# An antibody Fv against the helical face of ZapA

The surface covered by this binder was a helical face of the cell division protein ZapA from Tateyamaria. Alanines, aliphatic side chains and tyrosines formed a largely nonpolar patch there, bordered by glutamates and arginines.

Target sequence, possibly one domain of the protein: MTVTVGTVAQNPLLEGHVQRLLQELDALPQQEKTSAALAITAGLLEYAAYEMAQSDEARQVARLILLAADMERTAEDLRGEATRADQH

Starting Fv: VH: QVQLVQSGAEVKKPGASVKVSCKASGYTFTDYGINWVRQAPGQGLEWMGLIYPLGGLTNYAQKLQGRVTMTTDTSTSTAYMELRSLRSDDTAVYYCARIDYPKGISYWGQGTLVTVSS VL: DIQMTQSPSSLSASVGDRVTITCKASQNIFKYLGWYQQKPGKAPKRLIYSISKLASGVPSRFSGSGSGTEFTLTISNLQPEDFATYYCQQNRLLTLTFGQGTKLEIK

Modelled complex:
Amino acid sequence: MTVTVGTVAQNPLLEGHVQRLLQELDALPQQEKTSAALAITAGLLEYAAYEMAQSDEARQVARLILLAADMERTAEDLRGEATRADQH
Amino acid sequence: QVQLVQSGAEVKKPGASVKVSCKASGYTFTDYGINWVRQAPGQGLEWMGLIYPLGGLTNYAQKLQGRVTMTTDTSTSTAYMELRSLRSDDTAVYYCARIDYPKGISYWGQGTLVTVSS
Amino acid sequence: DIQMTQSPSSLSASVGDRVTITCKASQNIFKYLGWYQQKPGKAPKRLIYSISKLASGVPSRFSGSGSGTEFTLTISNLQPEDFATYYCQQNRLLTLTFGQGTKLEIK
Repeated sequence: MTVTVGTVAQNPLLEGHVQRLLQELDALPQQEKTSAALAITAGLLEYAAYEMAQSDEARQVARLILLAADMERTAEDLRGEATRADQH
Repeated sequence: QVQLVQSGAEVKKPGASVKVSCKASGYTFTDYGINWVRQAPGQGLEWMGLIYPLGGLTNYAQKLQGRVTMTTDTSTSTAYMELRSLRSDDTAVYYCARIDYPKGISYWGQGTLVTVSS
Repeated sequence: DIQMTQSPSSLSASVGDRVTITCKASQNIFKYLGWYQQKPGKAPKRLIYSISKLASGVPSRFSGSGSGTEFTLTISNLQPEDFATYYCQQNRLLTLTFGQGTKLEIK
């Protein structure tokens, strides 16, 4: 189920890119899917925080970038666990 | 006016610890992160890590993991950086600095000289 | 672990000159690049953020450009107060890295 808010749903080019991204994620090895998705999401949150900062929303910008950092940290942790499991 | 006022210079022996304070004023302390950056004599800037008072998130430079602890006291709007197991190559000026993500570091403290010598 | 490499490490120039300092990132850092100026005995001062946006109070003779992994600071019509050390800095995902610095000296 896609929740459509704002410009992305109204932009066929961006929507096409999102669909391709999801297809590429689904093609990854199972143990890599979650960490890759989280890393991409972290980058998108960082971008959103960057754009929000143009309108001087310091508290909200801080919340977005802290969320992005947590997601990247989680993705790194998951990659580390996958590496250790492969080195069984 | 945004101000970051740091504690005074310190002289330490190898193996000791140092804790530098940074008192912030003129803004909402919990809305921004505090970085710590050091500079050895004649050398460039080295990022040590940051702390966000909101939630207490810390992120440390890989080189300093295990030796550095950053904390805040929101009731006094003060950030602290503690560096343990000091060595002579830790001699540097230590800066606290406010990050205005994504605009980078907008305000710097005056610096604190820490000298590590036998 | 993103490394930032500046060139040149130092240069000499005269008042009125135009100089260029280059910074390379070890991986794509998108727009998350700033430039800082530091004079002896003083804390650094932010000049530019987000590649090309001037910080408040910075003269328009400073400009930034670049994308992805390669970035440039240009200083036009050099003034006596511009002789200092310059640092680039990336800040992706609250992990910060400075370049090694470029010392700009008066000729």

Binder residues carry HC or LC for the heavy or light chain, and unprefixed residues belong to ZapA. Numbering is sequential along each chain and follows no antibody scheme. All structures and binding outcomes here were computed, and none was measured.

In the starting model, the heavy chain loops covered Ala49, Tyr50, Ala53 and the stretch from Ala58 to Leu66. The light chain lay against Tyr47 and Tyr50, with CDR-L3 reaching from Ala42 and Glu46 across to Ile65 and Glu72. Each design was built on the best one so far, the incumbent, and compared with it.

## CDR-H2 and the loops around Tyr50

With HC Y52R in place, predicted binding was far weaker than for the starting Fv, which remained the incumbent. HC Tyr52 in CDR-H2 had rested on Ala62 and Leu66, whereas the arginine variant could not be placed reliably. That nonpolar patch probably suited an aromatic ring and offered nothing to compensate for burying a charge.

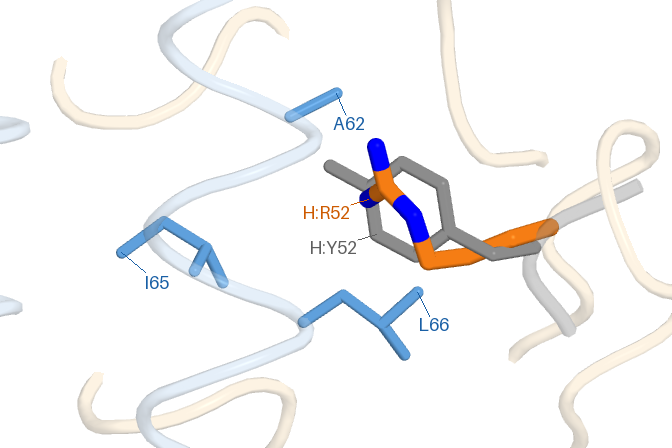
HC Y52R beside Ala62, Ile65 and Leu66, with the old side chain gray, the new one orange and target residues blue. Each close-up shows one of several predicted models, with close polar atoms joined by dashes; the text goes by what most predictions agree on, which may be fewer bonds.

For this binder, HC Y32R, HC P102R, LC F30M and LC L93F together were predicted to hinder binding, and were dropped. HC Tyr32 had contacted Ala58, HC Pro102 had covered Tyr50 and Ala53, and LC Phe30 had met Tyr47. LC Leu93 had sat among Ala42, Glu46, Ala68 and Glu72. No dependable complex emerged, and the cost of the new charges could not be separated from that of the altered shapes.

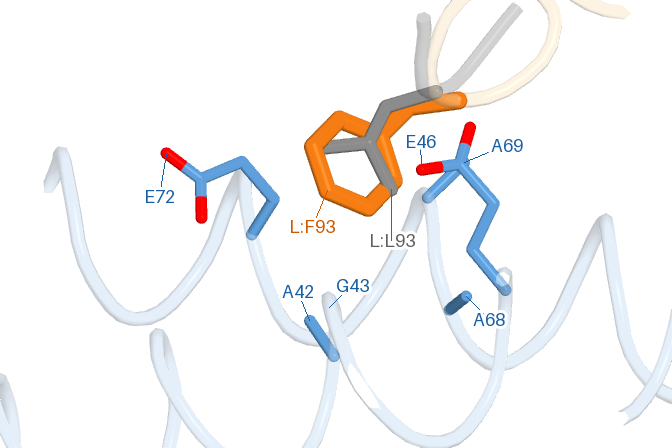
LC L93F among Ala42, Glu46, Ala68 and Glu72.

The design combining HC Y52W, HC N59L, HC Y101F and LC N91H was predicted to be affinity-enhancing and became the incumbent. HC Trp52 kept Ala62 and Leu66 and extended to Ile65. In CDR-H3, HC Phe101 retained Ala49 and Ile65 while exchanging Val61 for Glu46 and Tyr50. HC Leu59 only grazed Arg73, and LC His91 only grazed Glu46, like the asparagines they replaced. The salt bridge from LC Arg92 to Glu46 was lost. A broader ring at HC 52 and a less polar one at HC 101 plausibly improved packing, but no single substitution could be credited.

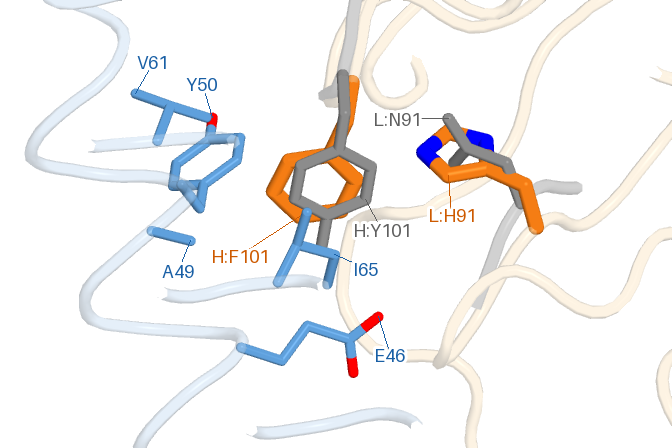
HC Y101F and LC N91H with Glu46, Ala49, Tyr50, Val61 and Ile65.

## CDR-L3 and CDR-H3 near Glu46 and Ile65

Introducing LC L94Y greatly decreased predicted affinity, so the leucine stayed. LC Leu94 had leaned on Ile65 in the incumbent, while the tyrosine variant had no trustworthy binding mode. The longer, rigid ring may have been too bulky so close to the helix.

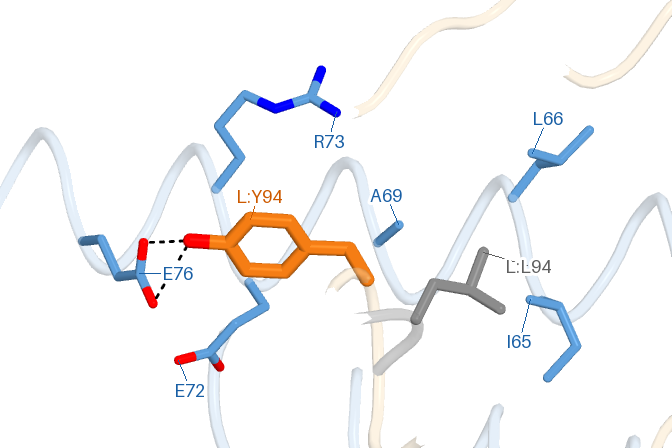
LC L94Y near Ile65, Leu66, Ala69 and Arg73.

With LC H91R in place, modelled binding was much weaker than for the incumbent, which kept its histidine. LC His91 had scarcely reached Glu46, whereas the arginine lay against Tyr50 and hydrogen-bonded to it. Elsewhere, HC Phe101 lost Glu46, LC Lys31 lost Tyr50 and LC Leu93 lost Ala68. The long side chain seemed to gain its hydrogen bond at the expense of its neighbours' packing.

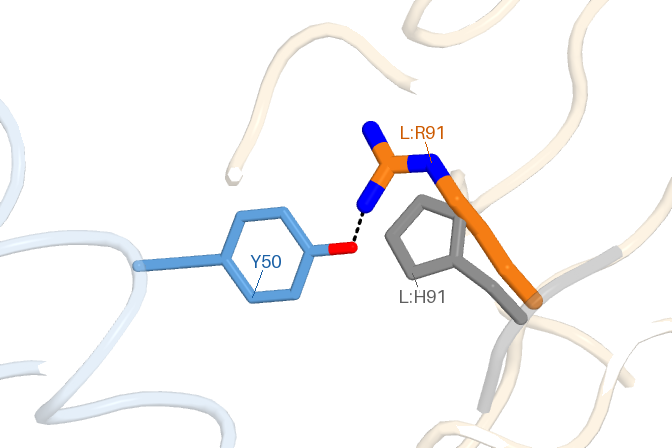
LC H91R beside Tyr50.

LC L93K was predicted to hinder binding severely and was rejected. LC Leu93 had filled the space between Ala42, Glu46, Ala68 and Glu72, with a backbone hydrogen bond to Glu46. The lysine variant yielded no convincing complex. Although nearby glutamates might seem to invite a positive charge, the alanines and the glutamates' carbon stems probably formed a nonpolar pocket.

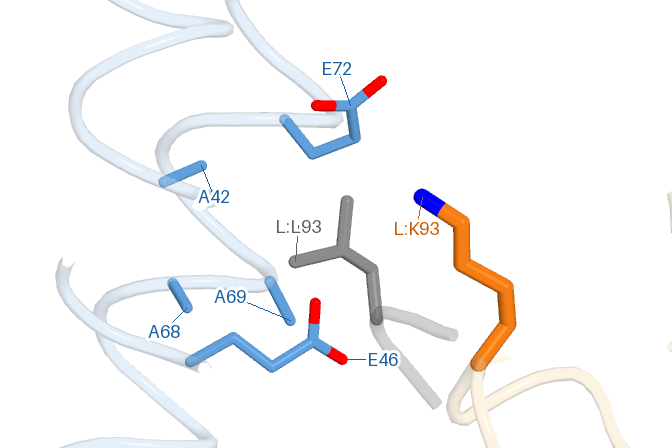
LC L93K with Ala42, Glu46, Ala68, Ala69 and Glu72.

Variant HC F101L was computed to be strongly affinity-lowering and was not kept. The phenylalanine had spanned Glu46, Ala49, Tyr50 and Ile65, but leucine merely brushed Ala53 and Val61. HC Leu54 also lost Leu66 and LC Leu93 lost Ala42, although LC Arg92 regained its salt bridge to Glu46. Hydrophobicity alone was apparently insufficient without the reach and flat face of a ring.

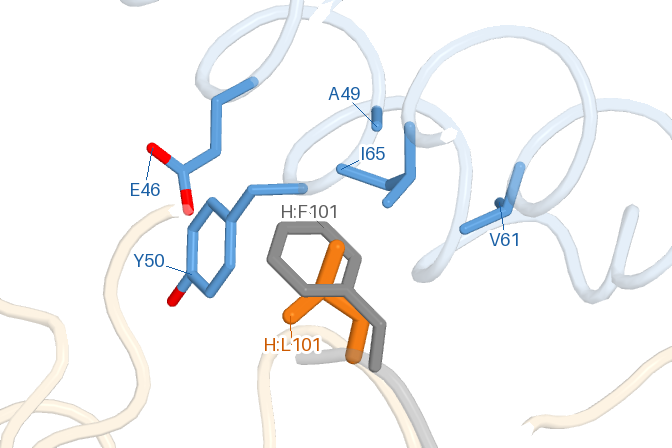
HC F101L with Glu46, Ala49, Tyr50, Val61 and Ile65.

Introducing LC L93I sharply decreased expected affinity, and the incumbent stood. Leucine had occupied the pocket between Ala42 and Glu72, but the isoleucine complex was too uncertain for contacts to be assigned. Because these side chains are isomers, the result suggested sensitivity to shape, perhaps to branching next to the backbone.

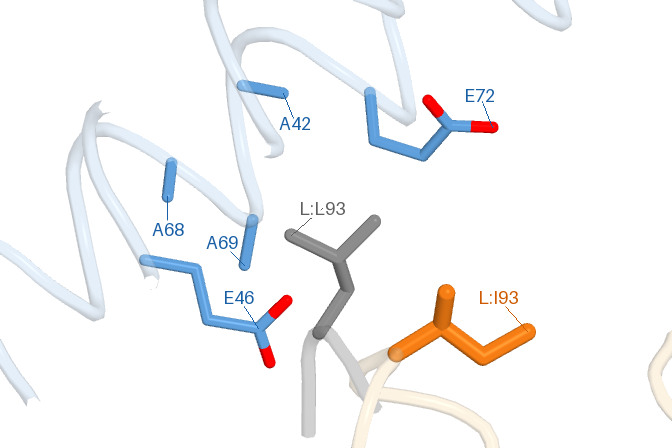
LC L93I laid onto the earlier design's pose, with Ala42, Glu46, Ala68, Ala69 and Glu72.

## CDR-H1 at Arg59

With HC T30Q in place, predicted binding was stronger than for the incumbent, and this design replaced it. HC Thr30 had hydrogen-bonded to Arg59, whereas the longer glutamine made only glancing contact with that residue. The contacts did not explain the gain.

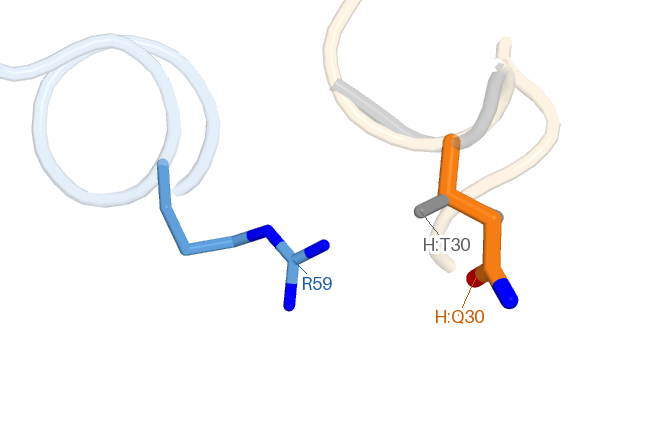
HC T30Q beside Arg59.

## The central patch and its acidic borders

For this binder, HC F101D was expected to hinder binding greatly, and phenylalanine was retained. Aspartate kept contact with Tyr50 but gave up Glu46, Ala49 and Ile65, and LC Phe30 lost Tyr50. Salt bridges formed from LC Lys31 to Glu51 and from LC Arg92 to Glu46. They apparently could not offset replacing a large nonpolar ring with a short acid close to Glu46.

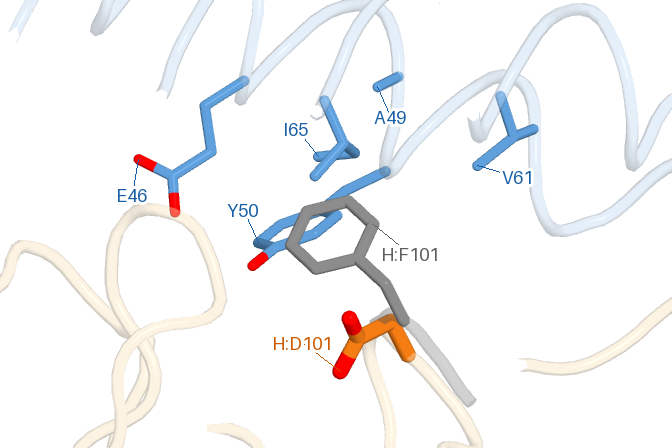
HC F101D among Glu46, Ala49, Tyr50 and Ile65.

The design carrying HC L54N, LC K31E, LC L93Y and LC L94T was predicted to be markedly affinity-lowering and was discarded. Previously HC Leu54 had covered Leu66, LC Lys31 had met Tyr50, LC Leu93 had filled its pocket and LC Leu94 had touched Ile65. The variant's placement was unreliable. Exchanging leucines for more polar residues probably eroded the nonpolar interface, though the individual effects were unresolved.

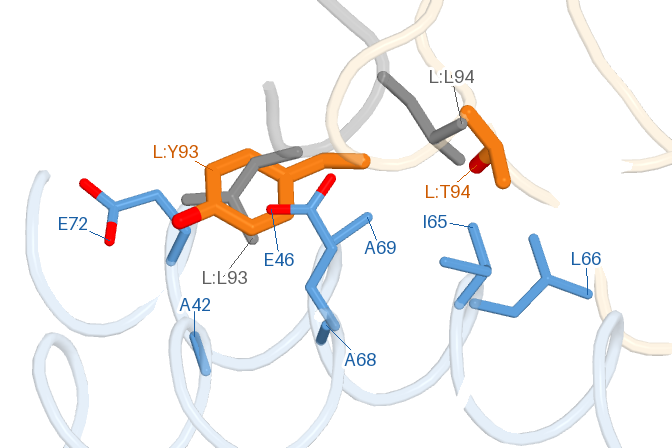
LC L93Y and LC L94T with Ala42, Glu46, Ile65, Leu66 and Glu72.

Introducing HC L57K decreased modelled affinity, so the leucine remained in CDR-H2. Lysine preserved the contact with Leu66 and added a salt bridge to Asp70. HC Asp31 gained Ala58, HC Leu54 gained Arg59 and LC Arg92 paired with Glu46, while LC Phe30 lost Tyr50. These mostly favorable-looking changes did not account for the result, although stripping water from a charge beside Leu66 may have been costly.

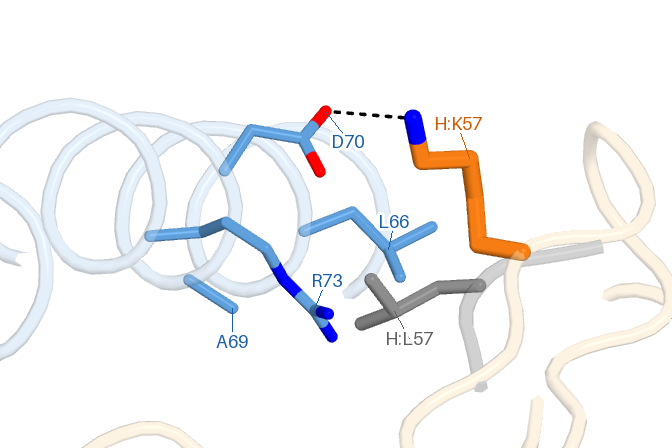
HC L57K near Leu66, Ala69, Asp70 and Arg73.

With LC L93I in place, now alongside HC Gln30, predicted binding was again far weaker than for the incumbent, and leucine stayed. This time the complex could be interpreted. Isoleucine kept the leucine's partners and backbone hydrogen bond and added Ala69, and LC Arg92 bridged to Glu46. However, LC Phe30 lost both Tyr47 and Tyr50, suggesting that accommodating the different branching displaced CDR-L1.

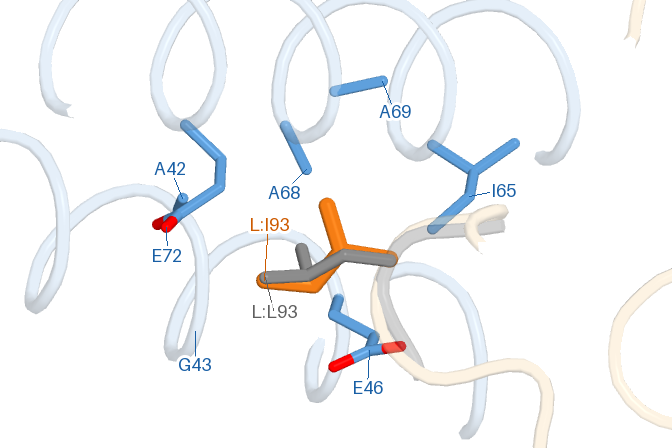
LC L93I with Ala42, Glu46, Ala68, Ala69 and Glu72.

## The heavy chain loops and CDR-L1

Together, HC Q30T, HC W52Y, HC P102G and LC Y32F were predicted to hinder binding severely, and none was adopted. HC Thr30 recovered its hydrogen bond to Arg59, while HC Tyr52 held Ala62 and Ile65 but not Leu66. HC Gly102 only skimmed Tyr50, where proline had covered it and Ala53. LC Phe32 kept the tyrosine's contacts with Glu46 and Tyr50. Elsewhere, HC Asp31 and HC Tyr32 gained Ala58, HC Leu57 gained Ala69 and LC Leu93 lost Ala68. Undoing the favorable glutamine, shrinking the ring and loosening CDR-H3 could each have contributed.

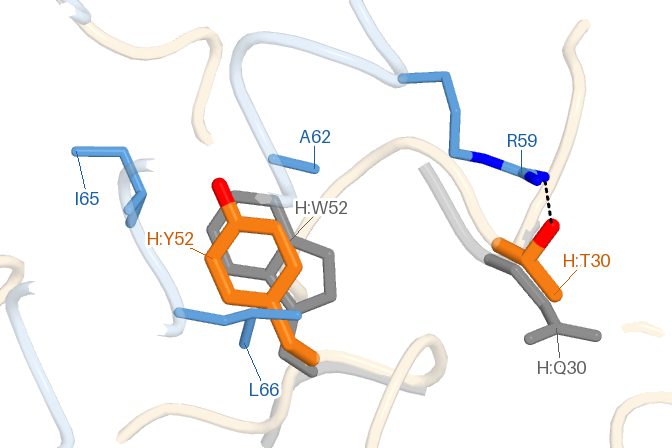
HC W52Y and HC Q30T with Arg59, Ala62, Ile65 and Leu66.

The variant with HC L54T, HC T58Y, LC Y32K and LC R92W was computed to be strongly affinity-lowering and was set aside. HC Leu54 had rested on Leu66 and LC Tyr32 on Glu46 and Tyr50, while HC Thr58 and LC Arg92 had marginal contact with Arg73 and Glu46, respectively. No credible arrangement was found for the variant. Lost packing and added bulk were both possible causes.

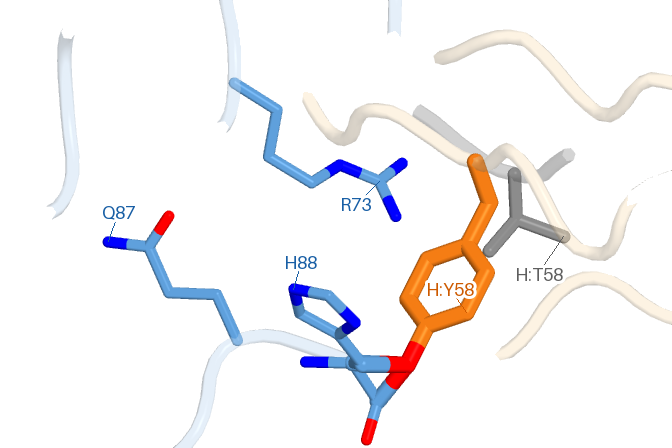
HC T58Y near Arg73, Gln87 and His88.

## The interface as a whole

The best design carried HC T30Q, HC Y52W, HC N59L, HC Y101F and LC N91H. Its predicted binding was far better than that of the starting Fv, and its interface was modelled with moderate confidence.

Final Fv: VH: QVQLVQSGAEVKKPGASVKVSCKASGYTFQDYGINWVRQAPGQGLEWMGLIWPLGGLTLYAQKLQGRVTMTTDTSTSTAYMELRSLRSDDTAVYYCARIDFPKGISYWGQGTLVTVSS VL: DIQMTQSPSSLSASVGDRVTITCKASQNIFKYLGWYQQKPGKAPKRLIYSISKLASGVPSRFSGSGSGTEFTLTISNLQPEDFATYYCQQHRLLTLTFGQGTKLEIK

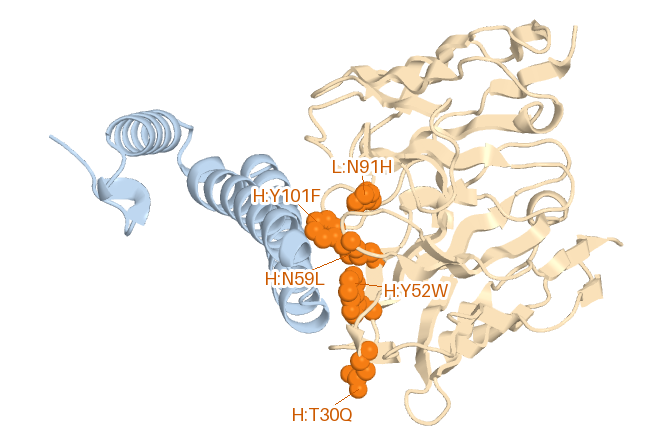
The final complex, with ZapA pale blue, the binder pale orange and side chains that differ from the start as orange spheres.

The predictions favored a closely fitted nonpolar core. The clearest preferences were an aromatic ring at HC 101, phenylalanine in the best design, and leucines at LC 93 in the Ala42 pocket and LC 94 against Ile65. An aromatic at HC 52 and leucines at HC 54 and HC 57 covered Leu66, while HC Pro102, LC Phe30, LC Lys31 and LC Tyr32 surrounded Tyr50. Support for that last group, for HC Leu54 and for tryptophan over tyrosine at HC 52 came only from combined substitutions. Near Arg59, which paired with HC Asp31, glutamine was preferred to threonine at HC 30.

The predictions disfavored new charges at HC 52, HC 57, HC 101, LC 91 and LC 93, a smaller side chain at HC 101, isoleucine at LC 93 and tyrosine at LC 94. They generally favored preserving the packing around Tyr50, Ile65 and Leu66 over gaining a salt bridge or hydrogen bond.